Researcher: How can a small helical protein grip a surface that mixes hydrophobic side chains, charges and exposed backbone? The target is a betaproteobacterial aromatic-ring-hydroxylating dioxygenase beta subunit.

Target sequence: MNEIEEARILGRVDRLQSAYVDCIDNDRLESWQEFFTEECLYRILPRESYLNGWPAGLMHCEGRGMLRDRILSLRRANIYEPHWYRHLVSSMRLKGEEQGGWRLHTNFAIVRTMRTGEQSLFVAGFYDDVVVEQAGKLLFRERTVVLDSNRVDTLLVIPV

Starting 63-residue minibinder: SRKFRKFLEKMFEIIEKYPKDERVQELFRDYINKGFANVREGDEEDFDKLVDEFEEKVKRLRQ

In silico complex, binder last:
């Protein structure tokens, strides 16, 4: 793949990734599943499980139906002190073509802002994605969220 | 899956009883995540066990 073609693919996926984090960060969670193919895989794994190929993880959703179930369960939990979240994404790397699509890695960090104004690092890691094109639109077929922290109590409040 | 959806319905029925208890709400979120972590390998007995554990821990929290 030449540099021009790679830059084109990265630019297209960057728009998808930007829309994805904008959706989550602005609490449009009911639209979250729309970024995925109908028969998708979404996982959250700690770094150790990812690096060793272990199946143990923090979240496993197959298909848009389970993504909707994730949002339903998040909406049913009462959050007494709402927080604001901001994804910072960078360093998108094209890993190659895979199963009719592209595999990409993208770094992320999420800042949490409290109503008091206090800001802290919520979680950091990277996405291991498979992106495909359907009807001229890019969608995630797979998203594996790889967390650098082995402390996971923060996953209850947003999709990552 | 129908087994996982049934698990969610049971969990929702329980949490409706404690809308203002922050500790129960945090425990609910933890057990929901355990359900999602085990969806691929879980069966009805495994999900029922998660519900039972959640209810038992709620009882301990409210003692």
């Amino acid at each position: 793949m030449n540099e021009i073609e790679e830059a084109r693919i990265l630019g297209r996926v960057d728009r998808l990734q930007s829309a994805y984090v904008d959706c989550i960060d602005n609490d449009r969670l009911e639209s979250w599943q729309e970024f995925f193919t109908e028969e998708c895989l979404y996982r959250i794994l700690p770094r150790e499980s990812y690096l060793n190929g272990w199946p143990a993880g923090l979240m496993h959703c197959e298909g848009r139906g389970m993504l909707r179930d994730r949002i339903l369960s998040l909406r049913r939990a009462n959050i007494y002190e709402p927080h604001w979240y901001r994804h910072l994404v960078s360093s998108m790397r094209l890993k190659g073509e895979e199963q009719g699509g592209w595999r990409l890695h993208t770094n992320f960090a999420i800042v949490r802002t409290m109503r008091t104004g206090e800001q802290s690092l919520f979680v950091a890691g990277f996405y291991d994605d498979v992106v495909v094109e359907q009807a001229g639109k890019l969608l995630f077929r797979e998203r594996t969220v790889v967390l650098d922290s082995n402390r996971v109590d923060t996953l209850l409040v947003i999709p990552v | 899956s129908r087994k996982f959806r049934k698990f969610l319905e049971k969990m929702f029925e329980i949490i409706e009883k404690y809308p203002k208890d922050e500790r129960v709400q945090e425990l609910f979120r933890d057990y929901i995540n355990k359900g999602f972590a085990n969806v691929r390998e879980g069966d009805e007995e495994d999900f029922d066990k998660l519900v039972d554990e959640f209810e038992e821990k709620v009882k301990r929290l409210r003692q």

Modeller: It must cover the greasy patches without stranding polar groups. All structures and outcomes here are predictions, untested by experiment. Each trial edits the binder and is compared with the reference, the best design so far.

Researcher: In helix 2, E22 rests against target Y80, while E26 has no steady contact. Is E22P/E26Y likely to harm binding?

Modeller: No, it is predicted to help and becomes the reference. P22 has no steady partner and binder P19 loses its backbone hydrogen bond to target N78, but Y26 meets target I79 and binder E41 meets target P55. The aromatic packing may explain the gain, though neither edit is isolated.

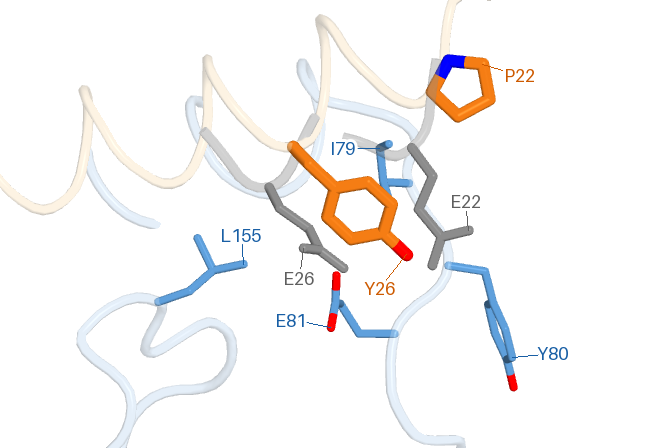
E22P/E26Y near target I79 and Y80, with old side chains gray, new ones orange and target residues blue. In every panel, a dashed line is a polar contact in that particular model; the text follows the consensus of the predictions, so the two can differ.

Researcher: D30 in helix 2 grazes target T154. Summarise the consequence of D30H.

Modeller: Predicted binding is about the same, so the reference stands. Histidine finds no lasting contact, suggesting this position contributes little.

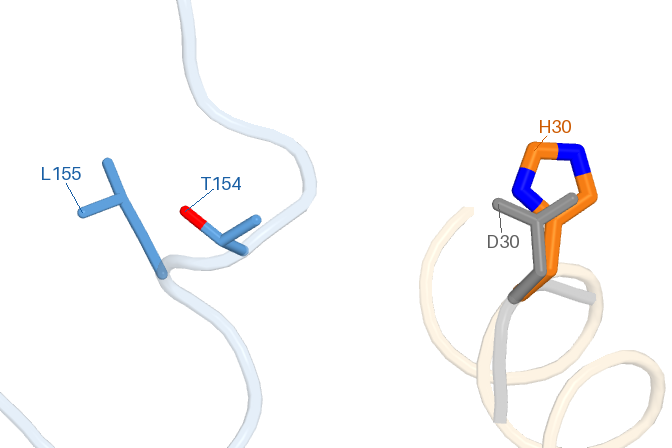
D30H beside target T154 and L155.

Researcher: On that helix, Q25 contacts target A77 and I79, hydrogen-bonding to the former's backbone, and I32 touches target S73. Characterise the outcome of Q25N/I32F.

Modeller: Predicted binding is impaired, and both edits are dropped. N25 keeps target I79 but loses the hydrogen bond, while F32 reaches target R70 as well as S73. Either the shorter amide or the bulkier ring could be responsible.

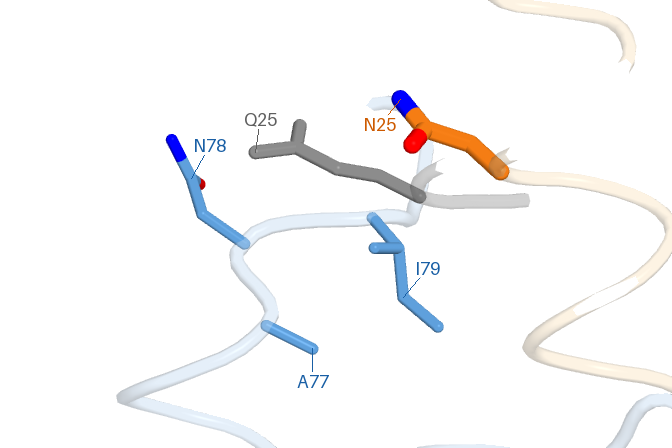
Q25N beside target A77, N78 and I79.

Researcher: N33 in helix 2 hydrogen-bonds to target R70 and the backbone of target T154 and L156. Assess whether N33W damages binding.

Modeller: It does; predicted binding suffers badly, so N33 stays. The variant cannot be placed reliably. Tryptophan probably neither fits nor replaces the small amide's bonds.

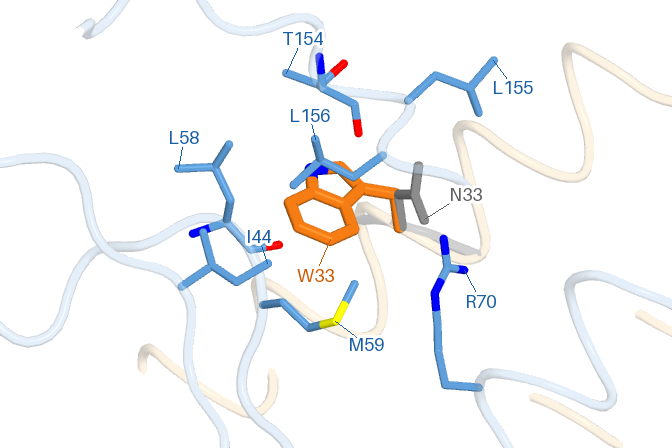
N33W laid onto the earlier pose, near target R70, T154 and L156.

Researcher: In the binder's loops, P19 has no steady contact, and R40 lies against target H60, close to target R43. Is binding gained or reduced with P19L/R40P?

Modeller: Gained, in the prediction, making this the reference. L19 brushes target R76, and P40 keeps target H60. Removing repulsion between the arginines plausibly helps, but the edits' contributions cannot be separated.

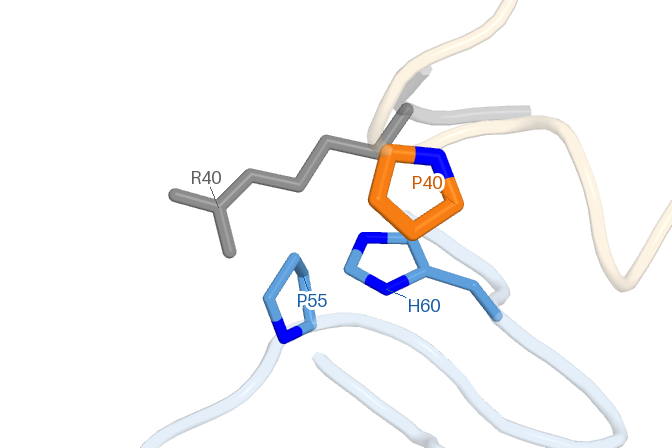
R40P beside target P55 and H60.

Researcher: P22 now rests on target Y80. Before I order P22R, does it hurt binding?

Modeller: No, it is predicted to be essentially neutral and is not kept. Arginine only skims target E81, apparently forming no useful salt bridge.

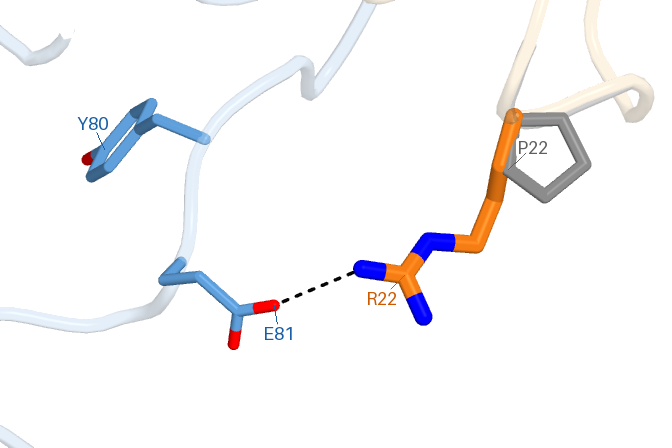
P22R beside target Y80 and E81.

Researcher: Along helix 2 from that P22 contact, A37 touches target L58. Is P22E/A37Y likely to be harmful?

Modeller: Yes, a large loss is predicted, and the reference stands. E22 has no steady contact, Y37 meets target G57 and L58, and binder I32 leaves target S73. Tyrosine may wedge the helix away, though losing proline could also matter.

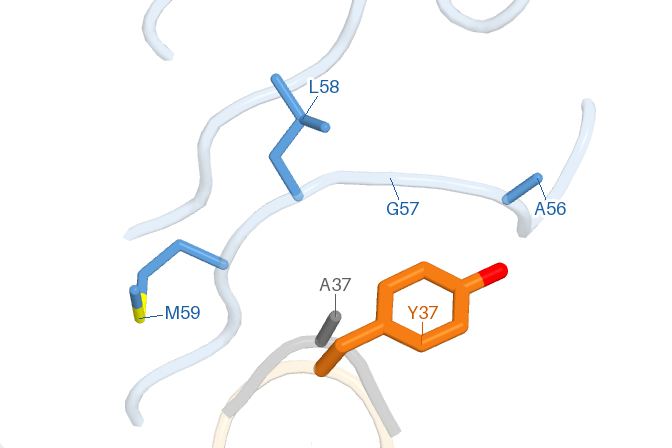
A37Y beside target G57 and L58.

Researcher: F36 in helix 2 nestles among target M59, C61, D69 and R70, with a backbone-to-backbone hydrogen bond to target H60. Summarise the consequence of F36I.

Modeller: Predicted binding is greatly reduced, with no dependable pose, so F36 stays. A shorter, branched side chain probably cannot fill the ring's space between the target's strand and helix.

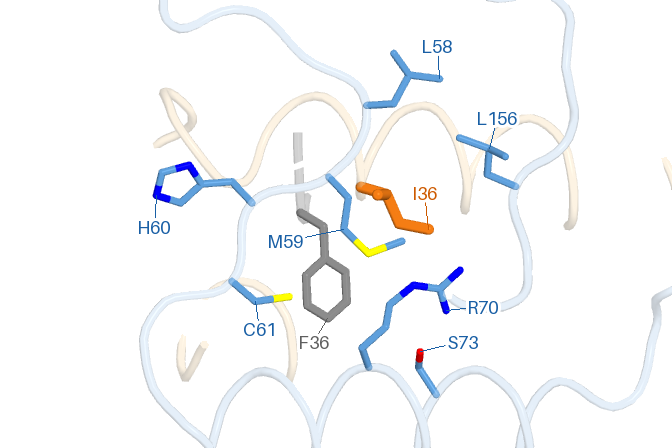
F36I among target M59, H60, C61 and R70.

Researcher: S1, at the binder's tip, grazes target M66, and I32 sits against target S73. Characterise the outcome of S1V/I32F.

Modeller: Modelled binding is severely impaired, and the pair is discarded. No convincing pose emerges. Both trials containing I32F lose ground, which suggests crowding, although neither isolates it.

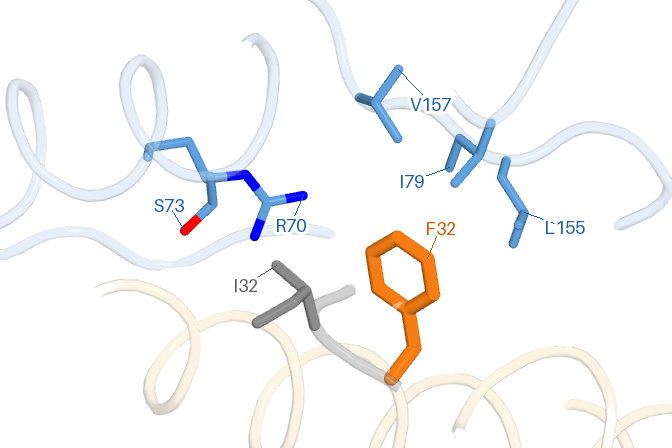
I32F near target R70 and S73.

Researcher: In helix 1, F4 covers target M66 and L8 touches target D69. Assess whether F4L/L8A damages binding.

Modeller: It does; predicted binding falls sharply, and neither edit is kept. The binder's placement becomes uncertain. Shrinking both side chains probably removes packing against the target's helix.

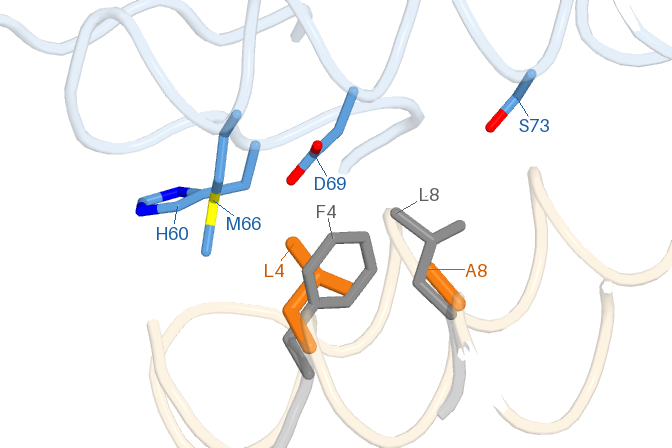
F4L/L8A laid onto the earlier pose, near target M66 and D69.

Researcher: Q25 leans on target A77, and I32 on target S73. Is binding gained or reduced with Q25H/I32W?

Modeller: Greatly reduced in the prediction, leaving the reference unchanged. There is no trustworthy pose to inspect. Another ring at binder position 32 fits the crowding idea, but histidine may contribute.

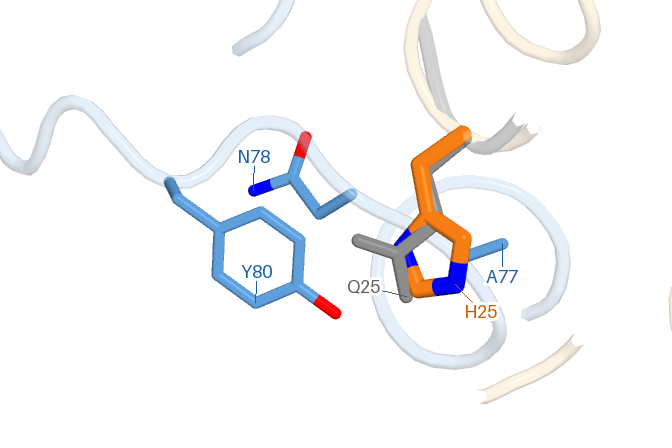
Q25H laid onto the earlier pose, near target A77 and N78.

Researcher: R29 in helix 2 lies against target I79. Before I order R29H, does it hurt binding?

Modeller: No, it is predicted to help and joins the reference. H29 contacts target L74, A77 and V157 and hydrogen-bonds to the backbone of target A77 and N78. Binder Q25, Y26 and F28 also gain contacts. The compact polar ring seems to suit a hydrophobic recess edged with backbone.

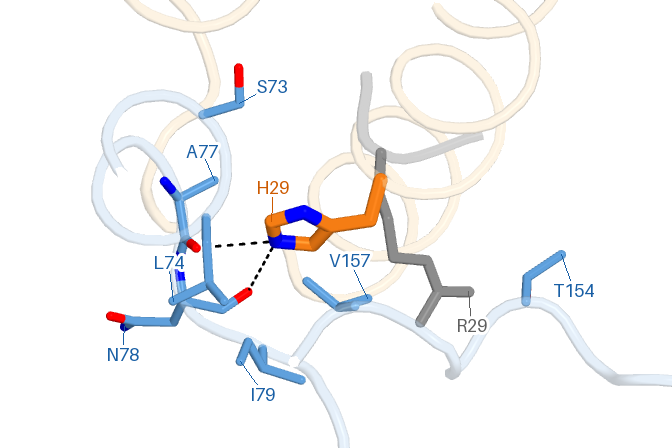
R29H among target L74, A77, N78 and V157.

Researcher: With H29 making those bonds, Q25 touches target A77 and N78. Is Q25F/H29F likely to be harmful?

Modeller: Yes, very harmful by prediction, so both are dropped. The binder finds no reliable placement. Phenylalanine cannot reproduce histidine's hydrogen bonds, though added bulk at either position may also count.

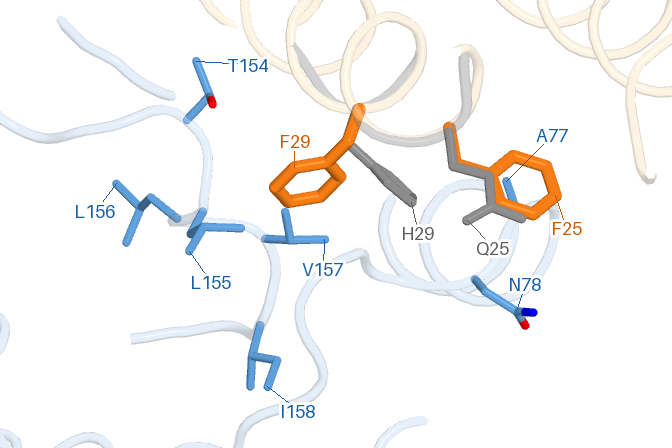
Q25F/H29F laid onto the earlier pose, near target A77, N78 and V157.

Researcher: Summarise the consequence of Q25V alone, replacing that same glutamine against target A77 and N78.

Modeller: Predicted binding is essentially unaltered, and Q25 stays. Valine touches target A77 and I79. Binder H29 loses its bond to target N78, while binder L19 gains a backbone hydrogen bond to target Y80, so the changes may cancel.

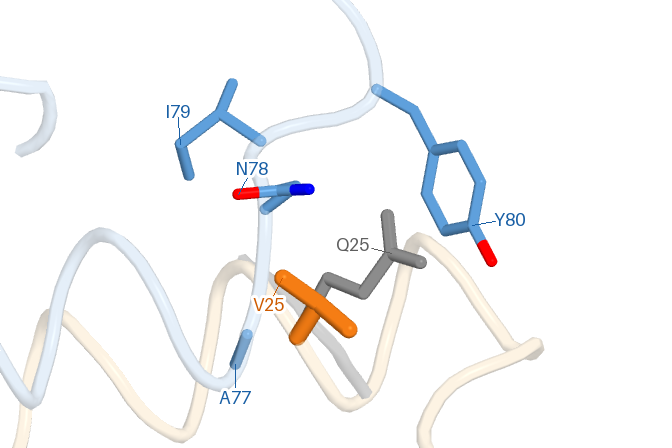
Q25V beside target A77, N78 and I79.

Researcher: F12 in helix 1 spans target L72, S73 and R76, and P40 touches target H60. Characterise the outcome of F12V/P40Y.

Modeller: Computed binding is heavily impaired, and the reference stands. Without a credible pose, lost coverage by F12 and an altered binder loop both remain possible causes.

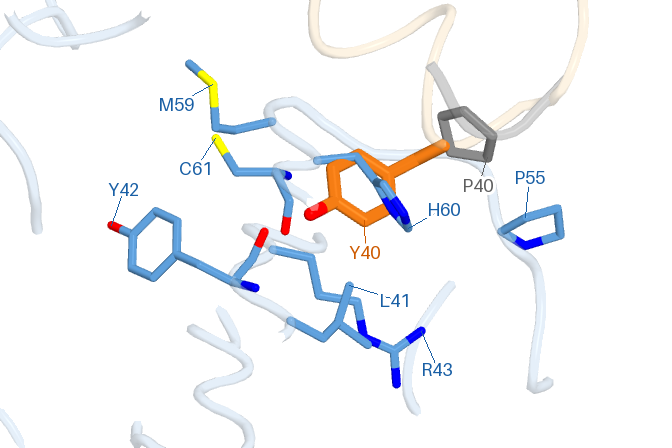
P40Y laid onto the earlier pose, near target R43, P55 and H60.

Researcher: E16 in helix 1 forms a salt bridge with target R76, and F28 in helix 2 contacts target R76 and A77. Assess whether E16D/F28Y damages binding.

Modeller: It doesn't; predicted binding improves, and both edits carry forward. D16 keeps the bridge, while Y28 keeps the ring's contacts and hydrogen-bonds to the backbone of target S73. Binder Q25 also gains a bond to the backbone of target N78. The added hydroxyl is a plausible cause, but is not tested alone.

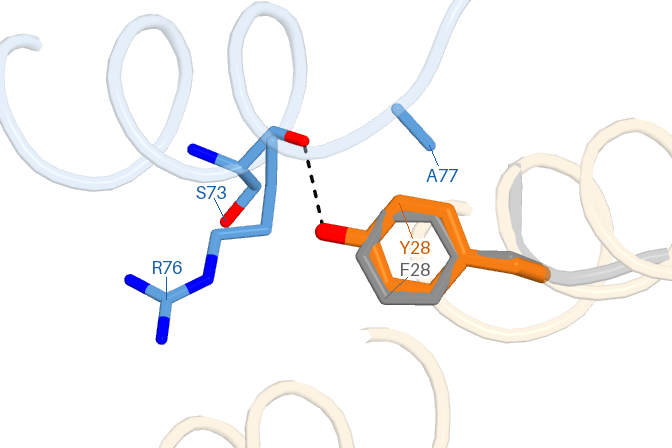
F28Y beside target S73, R76 and A77.

Researcher: Besides that bond, Q25 now contacts target A77, N78 and Y80. Binder V58, in helix 3, has no steady target contact. Is binding gained or reduced with Q25V/V58I?

Modeller: Sharply reduced in the prediction, so neither is kept. The binder adopts a different pose, with V25 on target M66 and I58 still unengaged. Valine is tolerated in the earlier reference, so either glutamine matters more now or V58I disturbs the binder.

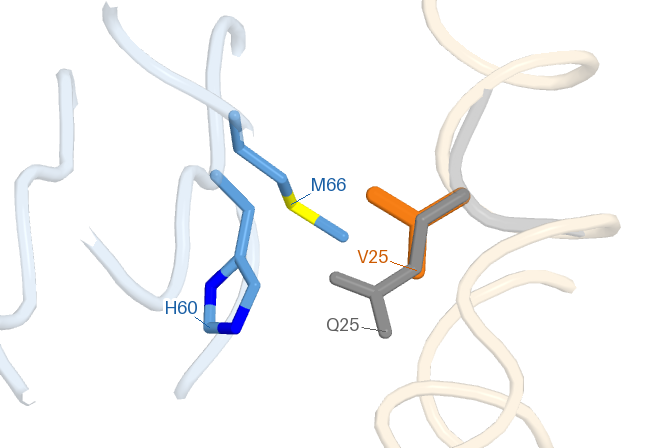
Q25V near target H60 and M66, with the old binder laid onto the new pose.

Researcher: K49 in helix 3 also lacks a steady target contact. Before I order Q25V/K49E, replacing the same glutamine, does it hurt binding?

Modeller: Yes, predicted binding suffers greatly, with no settled pose, and the reference stands. The shared edit suggests that glutamine's hydrogen bond now matters, though the charge reversal cannot be excluded.

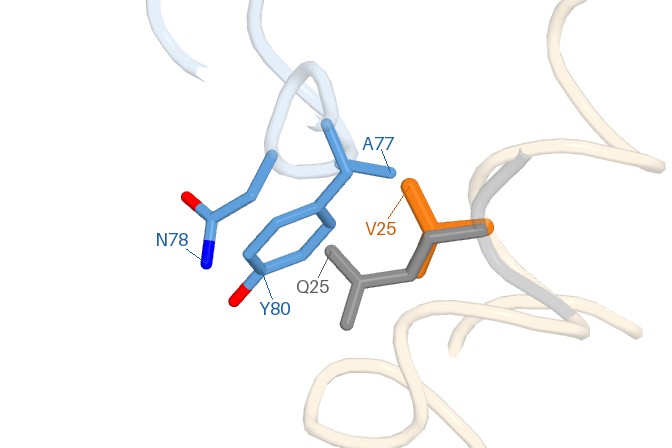
Q25V laid onto the earlier pose, near target A77, N78 and Y80.

Researcher: In helix 1, R5 forms a salt bridge with target D69, which binder L8 also touches. Is R5M/L8R likely to be harmful?

Modeller: Yes, a large loss is predicted, and the pair is dropped. No clear pose remains. Methionine cannot form the bridge, and arginine in leucine's packing position apparently does not compensate.

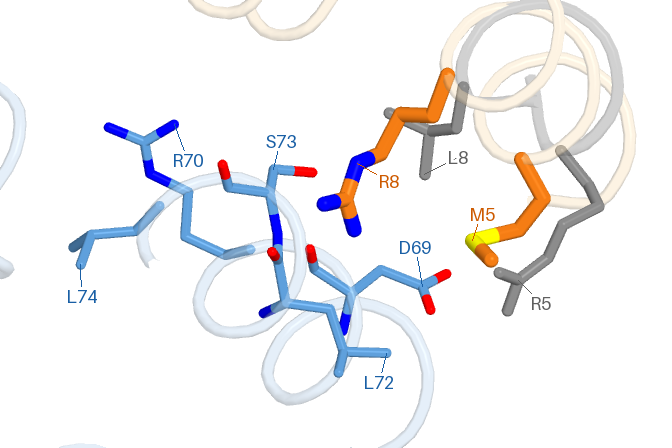
R5M/L8R laid onto the earlier pose, near target D69 and S73.

Researcher: Which design is best overall?

Modeller: The one carrying E16D/P19L/E22P/E26Y/F28Y/R29H/R40P. It is predicted to bind far better than the start, with a confidently modelled interface.

Final sequence: SRKFRKFLEKMFEIIDKYLKDPRVQYLYHDYINKGFANVPEGDEEDFDKLVDEFEEKVKRLRQ

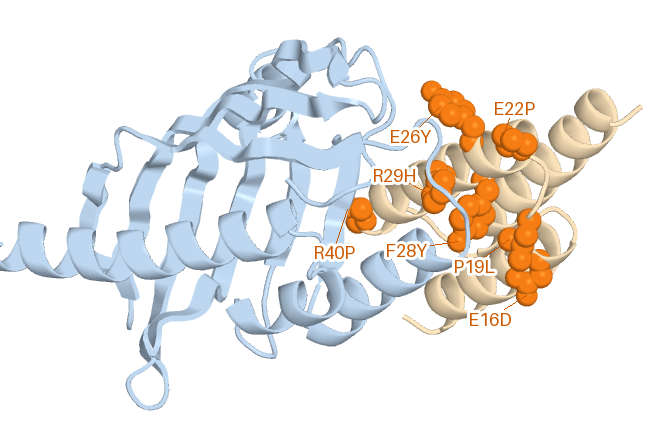
The final complex, with the target pale blue, the binder pale orange and side chains that differ from the start as orange spheres.

Researcher: What does this target want from a binder?

Modeller: The predictions favor hydrophobic packing along the target's helix from binder F4, L8 and F12, with aromatic F36 reaching the neighbouring strand. Complementary charges accompany it: binder R5 for target D69, and an acid at binder position 16 for target R76.

On helix 2, they favor side chains that hydrogen-bond to target backbone: Q25, Y28, H29 and N33. Binder Y26 covers target L155, and uncharged P40 sits against target H60. Single edits give the clearest support for H29, N33 and F36.

They disfavor shrinking the hydrophobic anchors, replacing the backbone-bonding residues with large greasy rings, and adding aromatic bulk at binder positions 32 and 37, although that last warning rests on paired edits.